Scientist: This site on a RusA-like resolvase mixes exposed hydrophobic side chains with backbone polar groups and positive charges. How does a 90-residue minibinder cover the greasy patches while accommodating their polar neighbours?

Target: MTRTLRVVAHGSPAAQGSKKAFVRGKKVALVEMNEKLPGWRAAVEAAARLAAGPTWAPIDAAVSISGEIRLRKPRTTKYPDSPAGAPDLDKLQRAIGDALTKSRVITDDARIVHWNIRKVWADNIPGADITITQEQP

Starting binder: MEELRKLAEKSKNNEDLVVDAFILGVKKMEESQKRVAGAKLSQDKRVEYGSILTLVNYYLLEVEAAFERGDLKAMYNNMEKIVSLLEEVQ

Computed backbone of the complex, before any changes:
Amino acid sequence: MTRTLRVVAHGSPAAQGSKKAFVRGKKVALVEMNEKLPGWRAAVEAAARLAAGPTWAPIDAAVSISGEIRLRKPRTTKYPDSPAGAPDLDKLQRAIGDALTKSRVITDDARIVHWNIRKVWADNIPGADITITQEQP
Amino acid sequence: MEELRKLAEKSKNNEDLVVDAFILGVKKMEESQKRVAGAKLSQDKRVEYGSILTLVNYYLLEVEAAFERGDLKAMYNNMEKIVSLLEEVQ
């Protein structure tokens, strides 16, 4: 039986490692709550962990990853048909690989042998819709 | 969830109440995440509920952004979406 998992996450995709600046002032209650809200990379990890479920054994074999990364379209852009600017697709893929590893969907992002991902403008809500498939020998 | 829905409804044109609804909304999202993680659900339902909970998180971040720009109407409108989404994963 071919092992597959679909992961759907919402949020503005970002390159790995982005940190929000700390903001102080009269917004203490919202700042404290914002620190509890995951950024997009952590949201992908959480969606992956929930999709896999408590009995999921990490895939420790070659996997392919396919799907879409959906970016929020700015009101003006040089590239109205496809998001041909930053962030770079390869960096977005790296962030997905890290999230899949941390969520224990796969044992290591070194297991990824094939990417079939397109970055596109989102129609409404940005995010990612991807499928992880264990490759057949 | 009844408490959150009533609070969000009352928050129209009231910044203090919409902030209270936001705080309760974060708590309800966290509770729903724990419930889904422990529930016996099909993989399709896990994918669905996981994605809905990331959408709740997205709208919570939009409420915080609206607060920073002083847009109380956007805060209220996003809280109504959050309540509706959280009701879907009960």
């Amino acid at each position: 039986m071919t092992r597959t998992l679909r992961v759907v996450a919402h949020g503005s995709p970002a390159a790995q490692g982005s940190k929000k600046a700390f903001v102080r002032g009269k917004k203490v209650a919202l700042v404290e709550m914002n620190e509890k809200l995951p950024g997009w990379r952590a949201a992908v990890e959480a969606a992956a962990r929930l999709a896999a479920g408590p009995t999921w054994a990490p895939i420790d074999a070659a996997v392919s990853i396919s799907g879409e990364i959906r970016l929020r379209k700015p009101r003006t852009t040089k590239y109205p048909d496809s998001p041909a600017g930053a962030p770079d697709l390869d960096k977005l893929q790296r962030a997905i690989g890290d999230a899949l590893t941390k969520s224990r969907v796969i044992t290591d992002d070194a297991r990824i042998v094939h990417w079939n991902i397109r970055k596109v403008w989102a129609d409404n809500i940005p995010g990612a819709d991807i499928t992880i498939t264990q490759e057949q020998p | 969830m009844e408490e959150l829905r009533k609070l969000a409804e009352k928050s129209k044109n009231n910044e203090d109440l919409v902030v209270d609804a936001f705080i309760l909304g974060v708590k309800k999202m966290e509770e729903s995440q724990k419930r889904v993680a422990g529930a016996k659900l099909s993989q399709d339902k896990r994918v669905e509920y996981g994605s809905i909970l990331t959408l709740v998180n997205y709208y919570l971040l939009e409420v915080e952004a609206a607060f920073e720009r002083g847009d109380l109407k956007a805060m209220y409108n996003n809280m109504e979406k959050i309540v509706s989404l959280l009701e879907e994963v009960q």

Colleague: It presents its second and third helices. The structures and binding outcomes here are all computed, not measured.

Scientist: How do F22S, L55N and N57F together affect the starting binder?

Colleague: They probably weaken predicted binding, so the start remains the working design. Binder Phe22 covers target Leu30 and Met33, whereas serine only grazes Leu30. Asn55 loses target Ile125, and Phe57 trades a hydrogen bond to the target's Pro38 backbone for wider packing. No single change can take the blame.

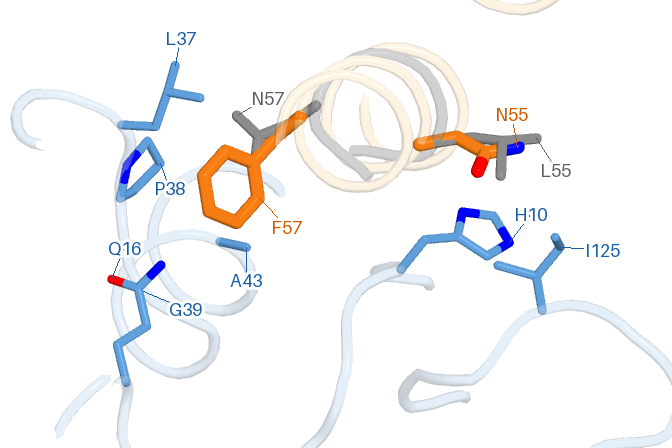
N57F and L55N near target His10, Pro38 and Ile125, with old side chains gray, new ones orange and target residues blue. Dashes in these pictures mark polar contacts in a single prediction; a bond that most other predictions lack is treated as absent in the text.

Scientist: How does T54Q compare in affinity?

Colleague: It is predicted to fall far short. Binder Thr54 nestles among target Ala9, His10 and Ala43, hydrogen-bonding to the His10 backbone. Glutamine may be too long, but it cannot be placed reliably.

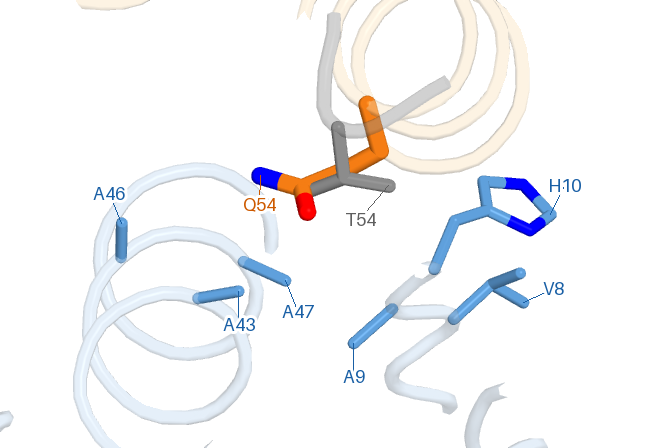
T54Q near target Ala9, His10 and Ala43.

Scientist: Should Q43W go into the next round?

Colleague: No; it seems to undermine modelled binding severely. Both side chains touch target Leu5, but binder Val47 now loses target Ala51, and binder Thr54 loses target Ala43. The bulky ring may disturb how the helix sits.

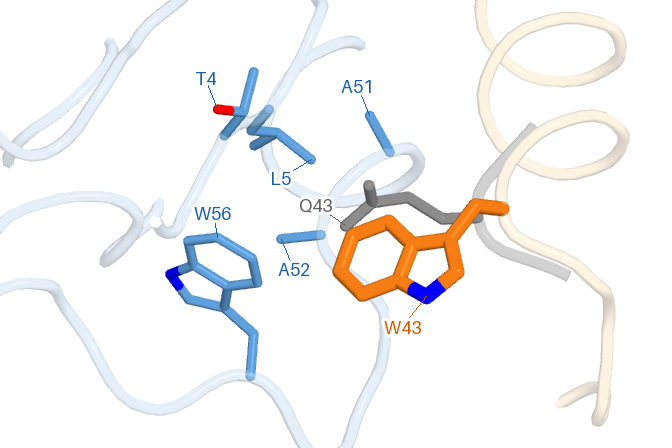
Q43W near target Leu5, Ala51 and Trp56.

Scientist: Does Y58R reduce affinity?

Colleague: Yes, predicted affinity drops. The tyrosine lies against target Ile125 and Pro126. Arginine exchanges Pro126 for Gly11 and approaches target Arg72, which may repel it. Binder Tyr59 also loses target Ile125.

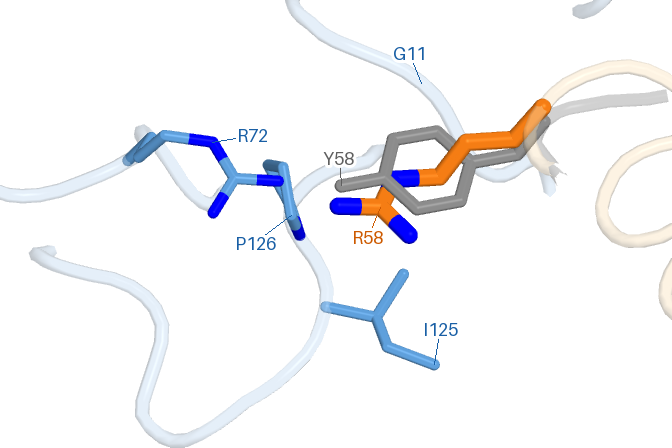
Y58R near target Arg72, Ile125 and Pro126.

Scientist: Evaluate L53V against the working design.

Colleague: It probably outperforms it in predicted binding, and is carried forward. On the third helix, leucine only brushes target Leu50, while valine settles against it, as binder Gln33 now does. The shorter, branched side chain may fit more snugly.

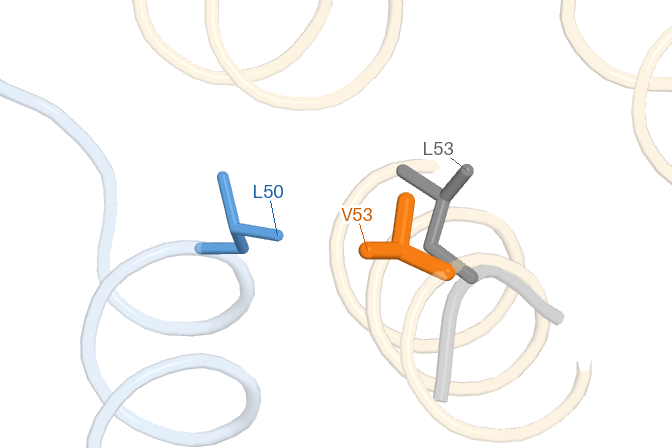
L53V beside target Leu50.

Scientist: How does the combination of T54S, Y58F and E68K compare?

Colleague: Its computed affinity falls short. Binder Ser54 keeps the bond to the target's His10 backbone but loses packing with His10, Ala43 and Ala47. Phe58 retains the tyrosine's packing partners, and position 68 makes little contact either way. Threonine's missing methyl is a plausible cause, though this round doesn't isolate it.

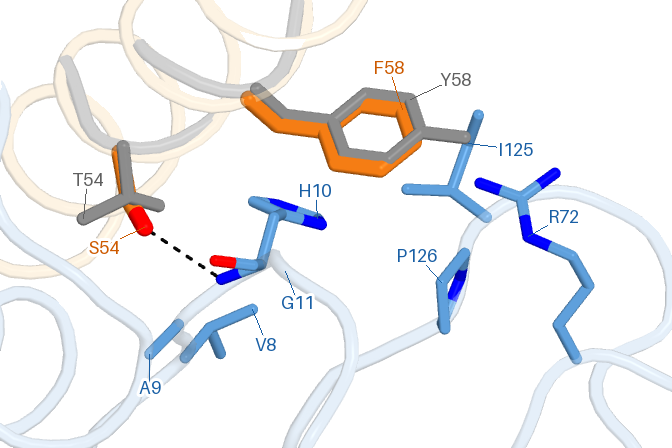
T54S and Y58F near target Ala9, His10 and Ile125.

Scientist: Should Q43R go forward?

Colleague: Yes; it seems to boost predicted binding and joins the working design. Arginine keeps glutamine's contact with target Leu5, reaches Trp56, and hydrogen-bonds to the target backbone at Ala51 and Ala52. Those bonds don't appear in every model, so reach may be the safer explanation.

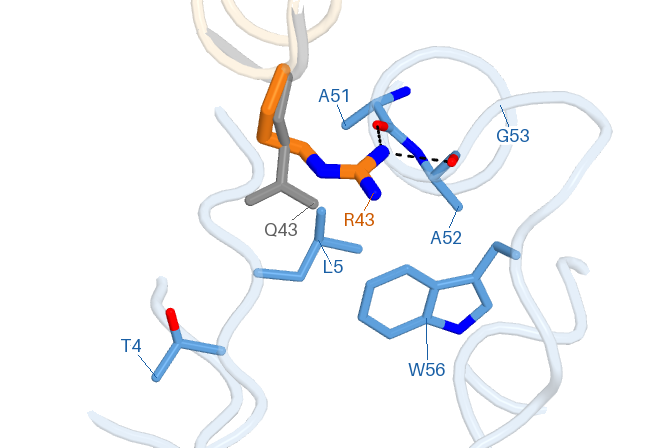
Q43R near target Leu5, Ala51, Ala52 and Trp56.

Scientist: Does E64Q reduce affinity?

Colleague: No, predicted affinity stays about level, and Glu64 remains. Glutamine gives up a hydrogen bond to target Asn34 but still touches it and adds target Leu30, perhaps an even trade.

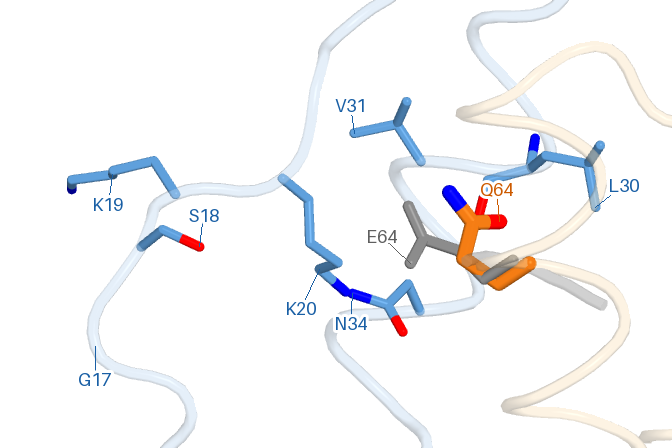
E64Q near target Leu30 and Asn34.

Scientist: How does R43H affect the binder?

Colleague: It is expected to underperform the working design. Histidine keeps target Leu5 but misses Trp56, consistent with a need for length. Binder Ser51 and Thr54 also lose hydrogen bonds to target His10.

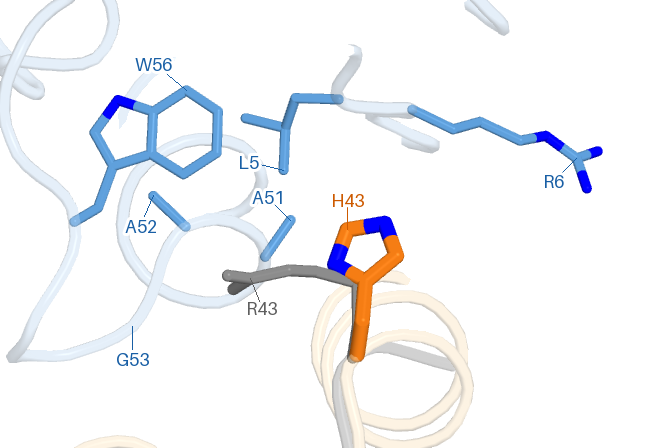
R43H near target Leu5 and Trp56.

Scientist: I would like to know how E64Y compares.

Colleague: It falls short in modelled affinity. Tyrosine replaces the hydrogen bond to target Asn34 with packing across Leu30, Met33, Asn34 and Leu37. The binder shifts, and its Val19 leaves target Lys26 and Leu30 for Ala29 and Met33. Making room for the ring may cost more than it returns.

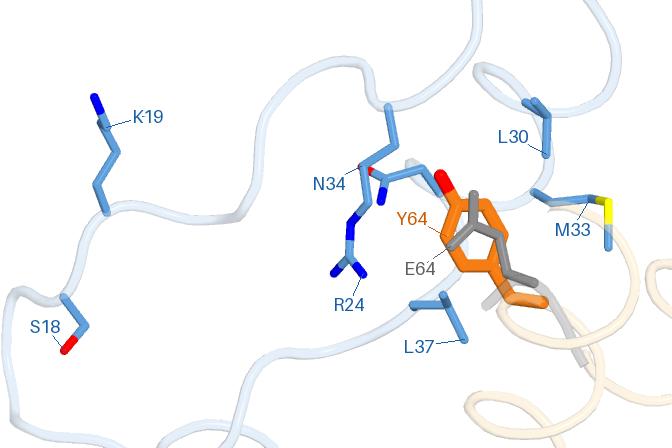
E64Y near target Leu30, Met33, Asn34 and Leu37.

Scientist: Should R46H, N57D and F67R go in together?

Colleague: No; they seem to weaken predicted binding greatly. Binder His46 preserves arginine's contacts, but Asp57 lacks asparagine's donor group and loses the bond to the target's Pro38 backbone. Where Phe67 rests against target Lys27, arginine brings a like charge close. Either could contribute, but the three changes aren't separated.

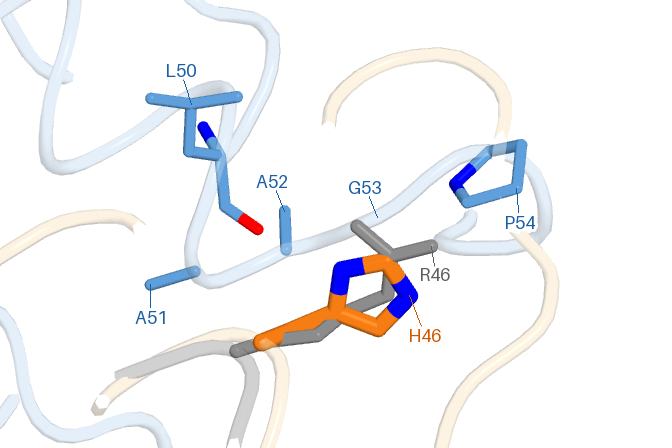
R46H near target Leu50, Ala51 and Gly53.

Scientist: Do V19I, Q33I and E64G together reduce affinity?

Colleague: No, they raise predicted affinity, and all three enter the working design. The contacts don't explain why. On the second helix, Ile19 meets target Lys26 and Leu30 just as valine does, and Ile33 largely withdraws from target Leu50. Gly64 gives up the hydrogen bond to target Asn34.

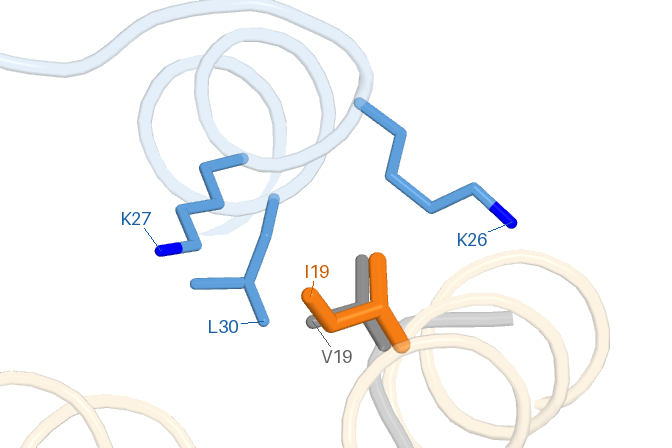
V19I near target Lys26, Lys27 and Leu30.

Scientist: Evaluate D16W against that design.

Colleague: It probably matches it in predicted binding, and isn't kept. Binder Asp16, on the second helix, hardly reaches target Lys26. Tryptophan lies against that lysine without evident benefit.

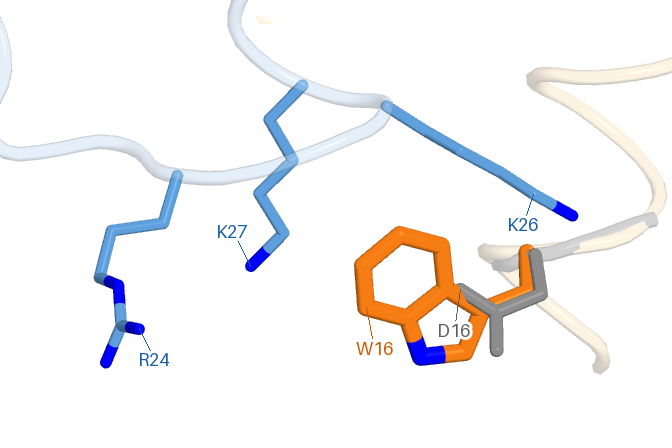
D16W near target Arg24, Lys26 and Lys27.

Scientist: How does L61A compare?

Colleague: Its computed affinity is a close match, so Leu61 stays. Alanine surrenders most of leucine's contact with target Leu37, and binder Glu62 loses its salt bridge to target Arg72. These contacts may contribute little overall.

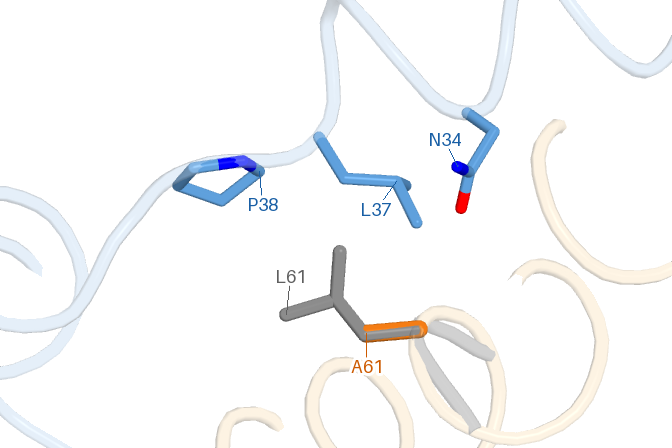
L61A near target Asn34, Leu37 and Pro38.

Scientist: Should V47L go into the next round?

Colleague: It is optional; predicted binding seems unaffected, and Val47 stays. Leucine extends valine's contact with the target strand from Arg6 to Val7 and Val8, while binder Arg43 loses target Leu5, possibly offsetting the gain.

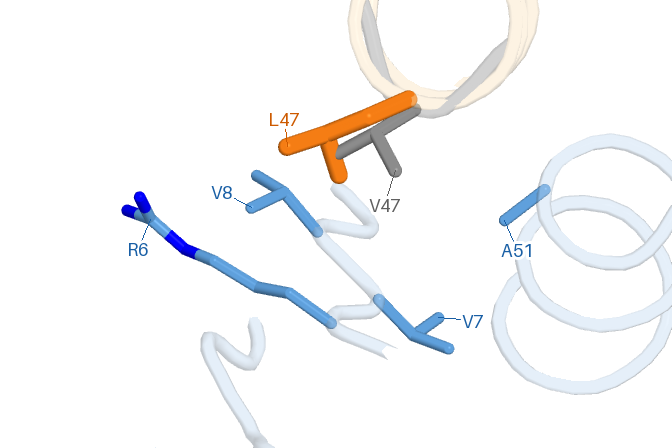
V47L near target Arg6, Val7 and Val8.

Scientist: Does D16E reduce affinity?

Colleague: No, it leaves modelled affinity about as is, and isn't adopted. The longer glutamate forms a salt bridge with target Lys26 that aspartate lacks, but competition from water may limit its worth.

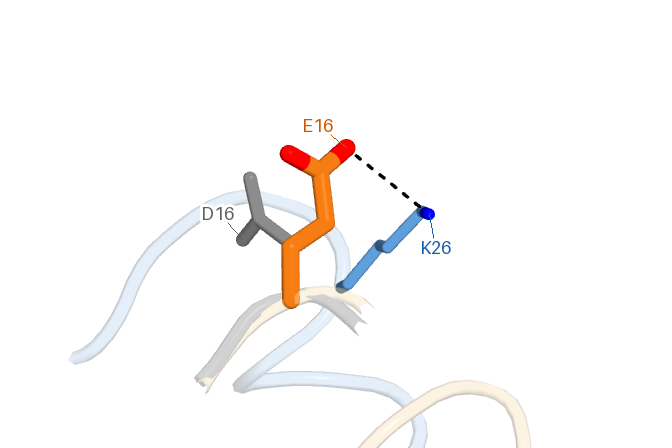
D16E beside target Lys26.

Scientist: How does R43F affect the binder?

Colleague: It is predicted to underperform the working design, so Arg43 stays. Phenylalanine touches target Leu5 but, like the other rings tried here, lacks arginine's contact with target Trp56.

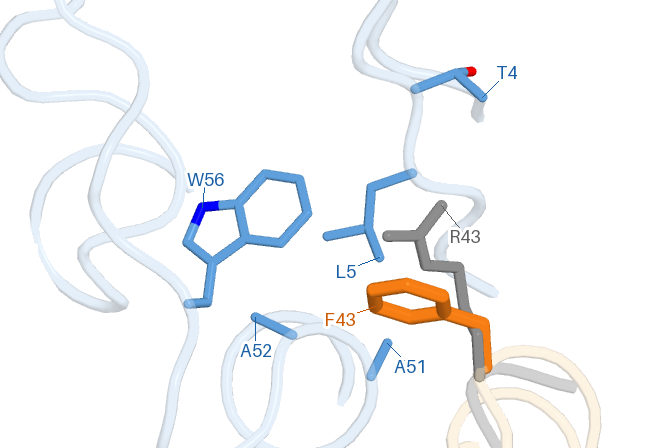
R43F near target Leu5 and Trp56.

Scientist: Which variant ranks highest overall?

Colleague: The one carrying V19I, Q33I, Q43R, L53V and E64G. Its predicted binding is far better than the start's, and its interface is modelled with confidence.

Its sequence: MEELRKLAEKSKNNEDLVIDAFILGVKKMEESIKRVAGAKLSRDKRVEYGSIVTLVNYYLLEVGAAFERGDLKAMYNNMEKIVSLLEEVQ

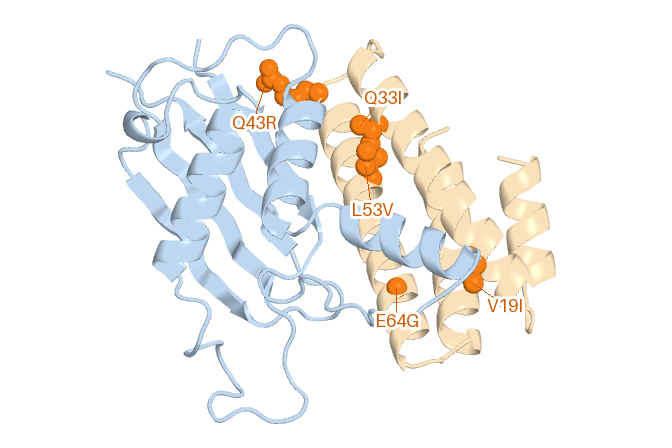
The final complex, with the target pale blue, the binder pale orange and side chains that differ from the start as orange spheres.

Scientist: What does this target want from a binder?

Colleague: The predictions favor a closely fitted third helix. The clearest preferences are a long, flexible arginine at 43 reaching target Trp56, a compact valine at 53 against target Leu50, and threonine at 54, packing among target alanines while bonding to the His10 backbone. At 58, they favor an aromatic ring over arginine beside target Ile125 and Pro126.

With less certainty, because the changes come in groups, they favor hydrophobic Phe22 and Phe67 against target Leu30, Leu55 against target Ile125, and Asn57 as a donor to the target's Pro38 backbone. Binder Ile19, Ile33 and Gly64 are supported only as a set, while positions 16, 47 and 61 tolerate the changes tried.

They disfavor rings at binder position 43, glutamine at 54, tyrosine at 64 and, probably, positive charge next to target Arg72 or Lys27. Extra contact alone does not reliably improve predicted binding.